The target is a bacterial protein containing a HicB-like antitoxin domain of a toxin-antitoxin system.

Target sequence: MKTVDAVADEIRFTTEWGGLIRYVFIPDPFVSEDVGHRVTRDEAISYVRENLERYRSEARAQHGDDSREKIVILARPSGEGGRSRLED

Starting nanobody, numbered sequentially along the chain: QVQLQESGGGLVQAGGSLRLSCAASGRLSDNDYVGWFRQAPGKEREFVATVYLKSGSTVYADFVKGRFTLSRDNAKNMVYLQMNSLKPEDTAVYYCGALLIFKAGGRWPSEWYWGQGTQVTVSS

Folding the sequences together gives this model.
Amino acid sequence: MKTVDAVADEIRFTTEWGGLIRYVFIPDPFVSEDVGHRVTRDEAISYVRENLERYRSEARAQHGDDSREKIVILARPSGEGGRSRLED
Amino acid sequence: QVQLQESGGGLVQAGGSLRLSCAASGRLSDNDYVGWFRQAPGKEREFVATVYLKSGSTVYADFVKGRFTLSRDNAKNMVYLQMNSLKPEDTAVYYCGALLIFKAGGRWPSEWYWGQGTQVTVSS
């Protein structure tokens, strides 16, 4: 089950993969980047909700199916992609 | 760029308390997350707590809520983890981590930065 809400200038949603419920946090600037211009909080929530599977896939690729980490903060390394990761 | 240095680890009896400190040298911005992770021998590193600097909002892993408190001192560029009611299963190397988010034209690249870690050992 997936929901999207905002907590004090961050956007988050709940999802599931690998048998674990996970809480994904999206840094504010990433949504403006994806939309292509600055957005209000309500616009950001709507955009993420309409594109939820994309953000879920980004988070899943970042952490992988075998990770037991329930708290996922999206990151976008300046290199080739955001799929590898965080541990280093 | 940022360098992170943890301190405050040590040996404590179960039920005891420790305060971990993370000194950040370099620039942090409002878009950054700063927090704590830990890694016990033979286990994956796991999330403990973070704060989103813009809002001051904190998030804790389920296993530490109620026992640990994350706080910060912006004047000293310090982040703290007050750990109370410690248990043997809290034994681990604790790492300060920061996700720095930079603006680069129309992009917002980000990088995780890590300290060297500080050992916390809780004896039964």

All structures and outcomes described here come from computation, and none has been measured in the laboratory.

## Step 1: positions 99 and 109

What follows from two changes in the binder's CDR3, L to F at position 99 and P to M at position 109?

Result: The variant outperforms the starting design in silico and becomes the parent, the design on which further changes are made. L99 rests against target A75, whereas F99 also reaches I73 on a target strand. M109 lies against target S78, as the proline does. Binder Y33, T50 and V59 each give up a contact. The ring's wider coverage of a nonpolar surface may explain the gain, but the two changes cannot be separated.

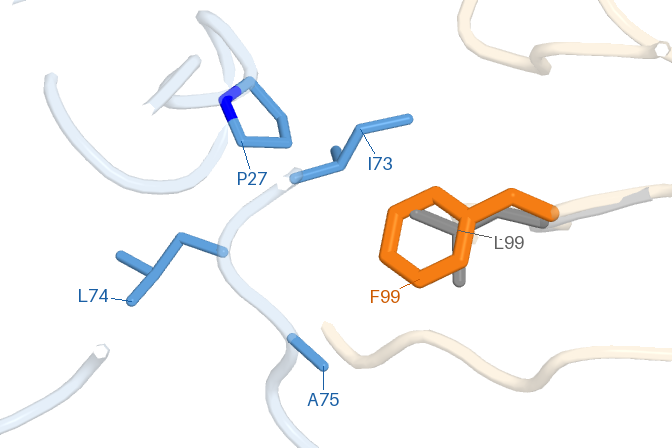
L to F at position 99 beside target P27, I73, L74 and A75, with the old side chain gray, the new one orange and the target's residues blue. Here and below, any dashes link polar atoms that lie close in one sampled model; the text goes by what most predictions agree on, which may be fewer bonds.

## Step 2: positions 55 and 99

How does the binder fare with S to F at position 55, in CDR2, and F to W at position 99?

Result: It is a poorer predicted binder, so the parent stays. S55 hydrogen-bonds to the backbone of target A8, while F55 can only lean against D9. W99 keeps target I73 but loses A75, and binder Y33 loses a hydrogen bond to target E10. A few new contacts elsewhere apparently do not compensate, and either change could be responsible.

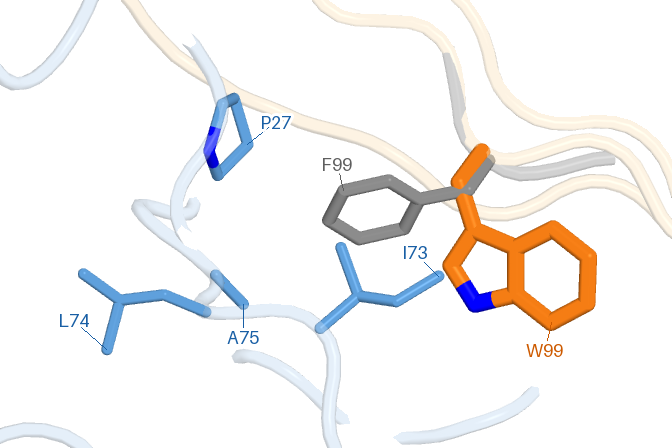
F to W at position 99, with target P27, I73, L74 and A75.

## Step 3: positions 110 and 111

What happens in CDR3 with S to A at position 110 and E to R at position 111?

Result: The variant is far inferior by the score and is set aside. A110 keeps the backbone-to-backbone hydrogen bond with target R76 and touches F30, but lacks the hydroxyl that gives serine a further bond to the R76 backbone. R111 trades the glutamate's hydrogen bonds with target S78 for a salt bridge to D88. Weaker anchoring to this target loop is a plausible cause.

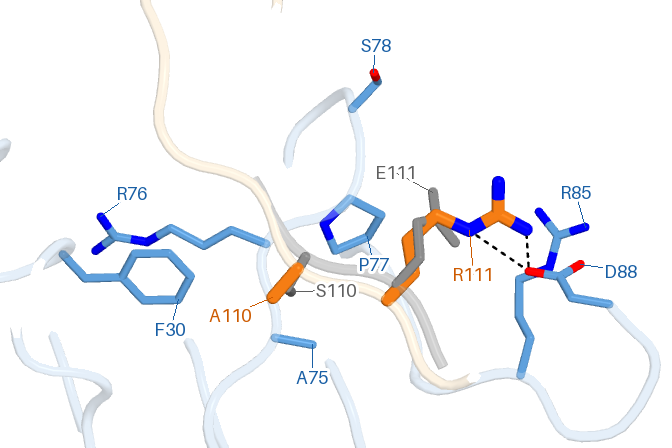
S to A at position 110 and E to R at position 111, with target F30, R76, S78 and D88.

## Step 4: position 99

What is the effect of F to Y at position 99 alone?

Result: This change underperforms in silico, and F99 is retained. Tyrosine still meets target I73 and adds a hydrogen bond to the backbone of L74, but no longer contacts A75. The site seems to favor a plain nonpolar ring, perhaps because the new bond does not repay the cost of taking a hydroxyl out of water.

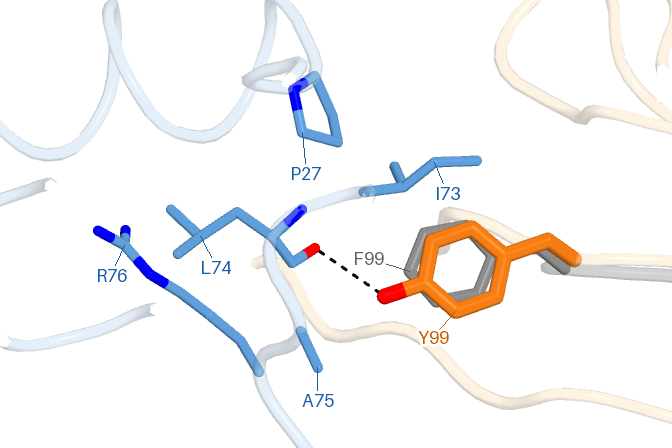
F to Y at position 99, with target I73, L74, A75 and R76.

## Step 5: positions 101 and 109

How does the design respond to I to F at position 101 and M to E at position 109, both in CDR3?

Result: It becomes a much poorer predicted binder, and neither change is kept. F101 meets the same target residues as isoleucine: P27, P29 and F30. E109 stays against target S78, hydrogen-bonds to it and reaches P77. The contacts do not explain the drop, though a crowded ring or a partly buried charge might.

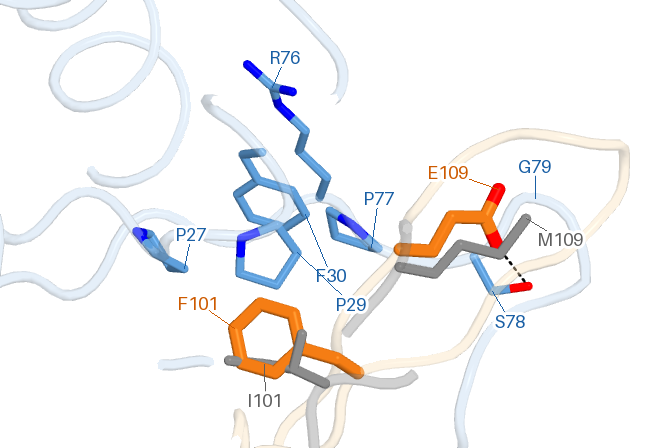
I to F at position 101 and M to E at position 109, with target P27, P29, F30, P77 and S78.

## Step 6: positions 52 and 107

What comes of Y to R at position 52, in CDR2, with R to H at position 107, in CDR3?

Result: The pair is superior by the score and forms the new parent. Y52 lies against the acidic target residues D9 and E10, whereas R52 makes salt bridges with E10 and D28. R107 only grazes E33 on a target helix, but H107 hydrogen-bonds to it. Both changes plausibly suit the acidic surface, and neither can take sole credit. The gain comes even though binder S55 lets go of target A8 and binder N31 slips from target P29.

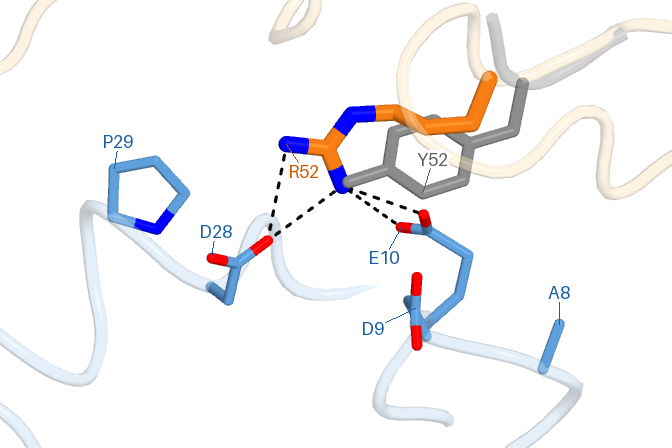
Y to R at position 52, with target D9, E10 and D28.

## Step 7: positions 31 and 109

Where do N to Y at position 31, in CDR1, and M to E at position 109 leave the design?

Result: It underperforms the parent in silico and is dropped. N31 brushes target P29, and Y31 finds no lasting partner. E109 again hydrogen-bonds to target S78, but binder E111 loses a bond to that residue, and binder K54 loses its salt bridge with target D28. The two nearby glutamates may compete for S78, although the tyrosine could also contribute.

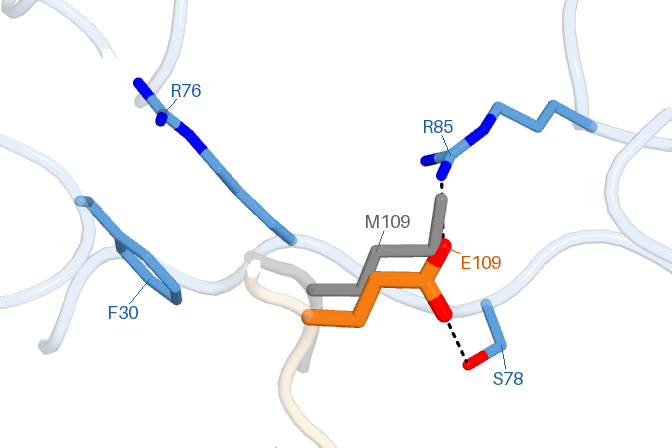
M to E at position 109, with target F30, R76, S78 and R85.

## Step 8: position 99

What does F to W at position 99 do without an accompanying change?

Result: Tryptophan gives a poorer predicted binder, so phenylalanine remains. Both rings contact target I73 and A75 here, leaving no lost contact to account for the difference. Taken with the tyrosine variant, this suggests that the site disfavors a ring larger or more polar than phenylalanine.

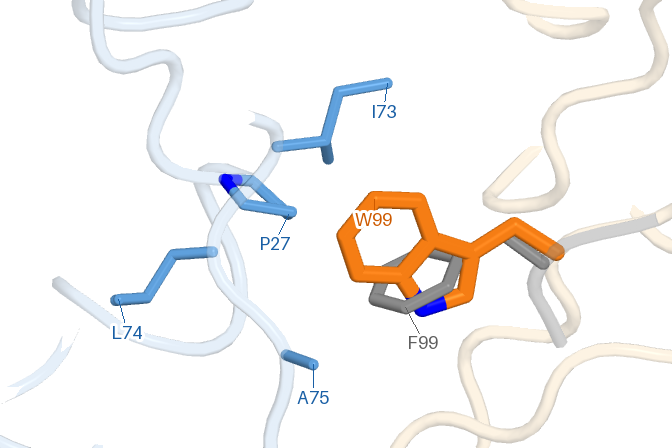
F to W at position 99, with target P27, I73, L74 and A75.

## Step 9: position 50

How does T to Y at position 50, in CDR2, compare with the parent?

Result: The two are about level by the score, and T50 stays. Threonine has no persistent contact with the target, while tyrosine reaches target I73. Meanwhile, binder K54 loses its salt bridge to target D28. These effects may cancel, or another contact with an already well-covered I73 may add little.

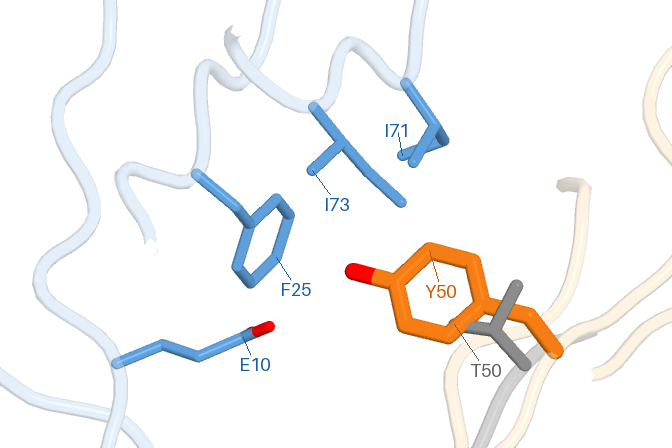
T to Y at position 50, with target E10, F25, I71 and I73.

## Step 10: position 33

What follows from Y to I at position 33, in the binder's CDR1?

Result: The variant is a better predicted binder and takes over as the parent. Y33 touches target I73 and E10 and hydrogen-bonds to the latter, while I33 keeps only I73. Binder R52 and K54 lose their salt bridges to target D28, and framework residue E44 gains contact with target S67. These contacts do not readily explain the improvement. A compact, nonpolar side chain may simply fit better against I73.

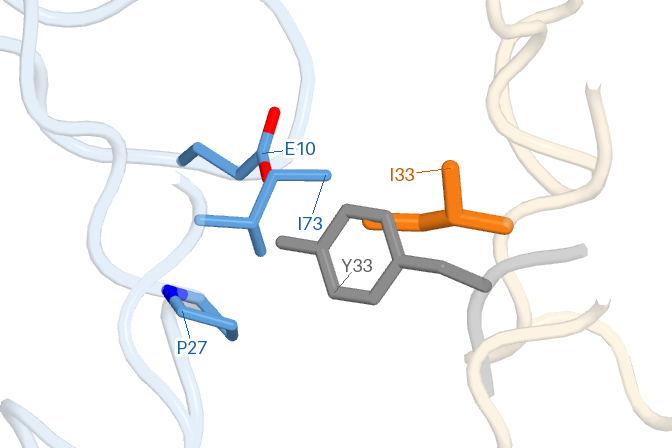
Y to I at position 33, with target E10, P27 and I73.

## Step 11: positions 99 and 102

What happens with F to T at position 99 and F to R at position 102, both in CDR3?

Result: The design underperforms by a wide margin in silico, and both phenylalanines stay. F99 covers target I73 and A75, and F102 rests on target S78. Neither the short threonine nor the charged arginine holds a stable contact. Losing this aromatic packing probably explains the decline, though each position's share is unknown.

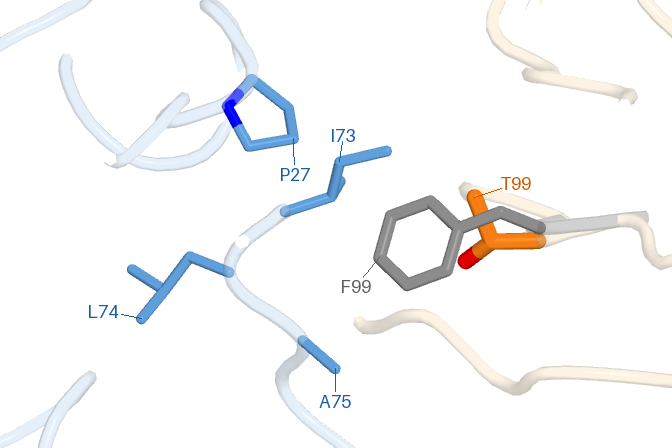
F to T at position 99, with target P27, I73, L74 and A75.

## Step 12: position 111

What is the effect of E to T at position 111 alone?

Result: The variant performs about the same in silico, and the parent keeps E111. Glutamate hydrogen-bonds to both the side chain and backbone of target S78, which threonine scarcely reaches. Those bonds therefore appear dispensable. Their loss alone is unlikely to explain step 3, which points instead to the added arginine or the missing S110 hydroxyl.

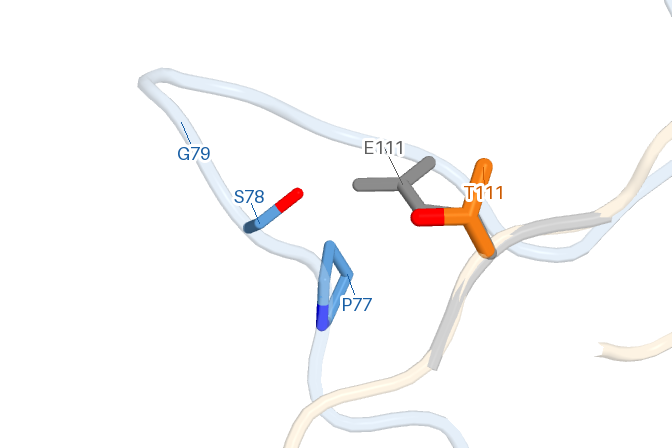
E to T at position 111, with target P77, S78 and G79.

## Step 13: positions 52 and 59

How does the binder fare with R to I at position 52 and V to P at position 59, both in CDR2?

Result: It is a far poorer predicted binder, and the parent stands. I52 touches target E10 and F25 but cannot form the arginine's salt bridge with E10. V59 spans target F25 and I71, while P59 keeps only F25. Binder S55 also shifts its hydrogen bond from target D9 to the A8 backbone. The lost charge pair and reduced strand contact may both matter, and proline could distort the binder's backbone.

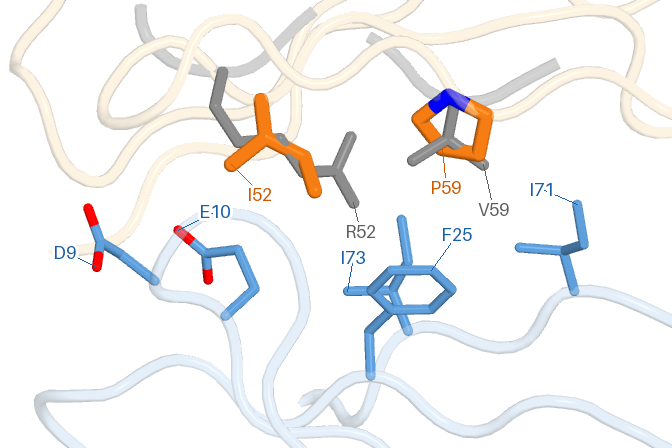
R to I at position 52 and V to P at position 59, with target E10, F25 and I71.

## Step 14: positions 110 and 111

What comes of pairing S to A at position 110 with E to K at position 111?

Result: This variant is greatly inferior by the score and is not carried forward. In the parent, these positions hydrogen-bond to target R76 and S78. The variant cannot be placed reliably on the target, so its contacts are unknown. As in step 3, a hydroxyl is removed and a charge reversed, and either could be costly.

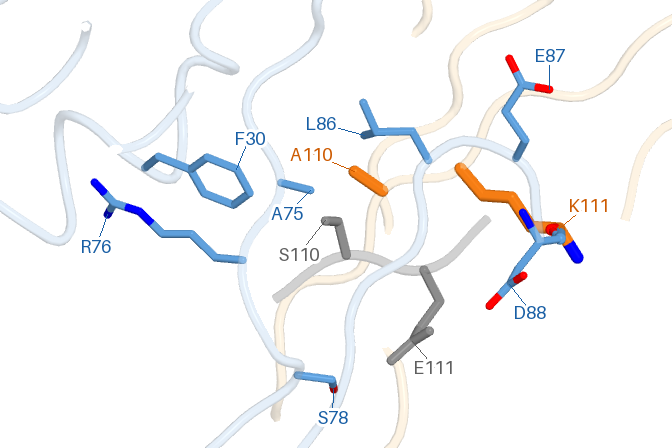
S to A at position 110 and E to K at position 111, with target F30, R76, S78 and D88.

## Step 15: positions 107 and 110

What happens when H to R at position 107 accompanies S to A at position 110?

Result: The pair underperforms heavily in silico, leaving the parent in place. R107 makes only glancing contact with target E33, giving up the histidine's hydrogen bond. A110 again touches target F30 and keeps the backbone pairing with R76, without serine's side-chain bond. A large drop with E111 intact strengthens the case for that hydroxyl, although position 107 may share responsibility.

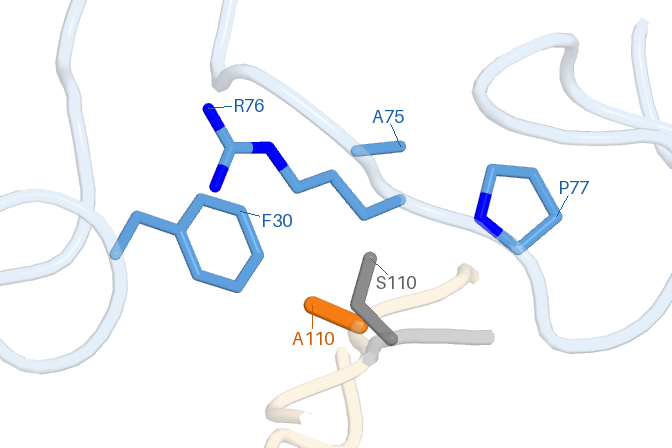
S to A at position 110, with target F30, A75, R76 and P77.

## Step 16: positions 55 and 110

How does the design respond to S to I at position 55 and S to G at position 110?

Result: It is a much poorer predicted binder, so both serines are retained. I55 lies against target A8 in place of serine's hydrogen bond to D9, and binder K54 loses contact with D9 too. Like alanine, G110 keeps only the backbone-to-backbone bond with target R76. Both lost hydroxyls may count, and glycine may also loosen the loop.

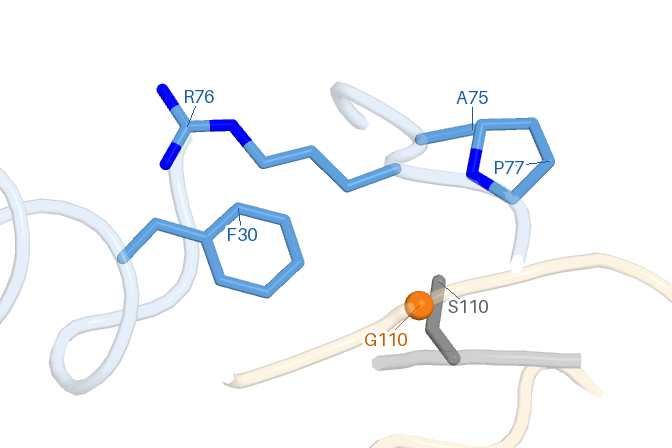
S to G at position 110, with target F30, A75, R76 and P77.

## The best design and what the target favors

The best design is the one from step 10, which far outperforms the start in silico and has a confidently modelled interface. It carries Y to I at position 33, Y to R at position 52, L to F at position 99, R to H at position 107 and P to M at position 109.

Final sequence: QVQLQESGGGLVQAGGSLRLSCAASGRLSDNDIVGWFRQAPGKEREFVATVRLKSGSTVYADFVKGRFTLSRDNAKNMVYLQMNSLKPEDTAVYYCGAFLIFKAGGHWMSEWYWGQGTQVTVSS

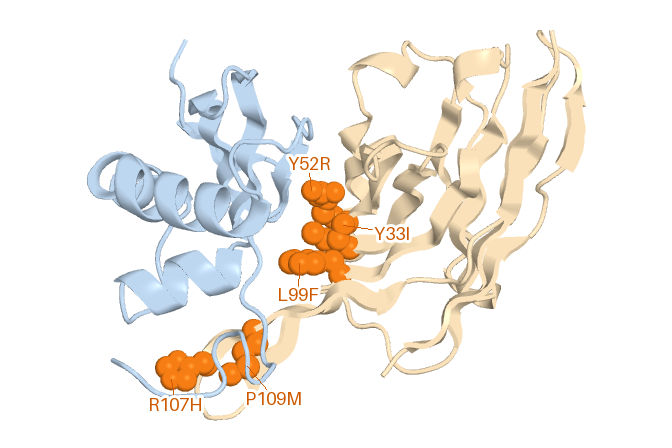
The whole final complex, with the target pale blue, the binder pale orange and the side chains that differ from the start as orange spheres.

The predictions favor well-fitted nonpolar side chains over the target's strands. Binder I33, F99 and W112 gather around target I73, while binder F47 and V59 cover I71 and binder I101 meets P27. Isoleucine is preferred to tyrosine at position 33, and phenylalanine to tyrosine or tryptophan at position 99. Binder W108 covers the target helix at P29, F30 and E33, though it is never varied.

At the target's acidic residues, the favored design offers a positive charge or a hydrogen-bond donor: binder R52 for E10, S55 for D9 and H107 for E33. Along the target loop, it places binder F102 and M109 against S78 and uses S110 to bond with the R76 backbone. Every variant lacking that serine is a far poorer predicted binder, although each carries a second change.

Position 50 tolerates tyrosine and position 111 tolerates threonine, with no predicted gain. On the evidence of paired changes, the predictions argue against removing S110 or R52, and against nonpolar bulk at 55, proline at 59, small or polar replacements at 99 and 102, phenylalanine at 101, glutamate at 109 and a positive charge at 111.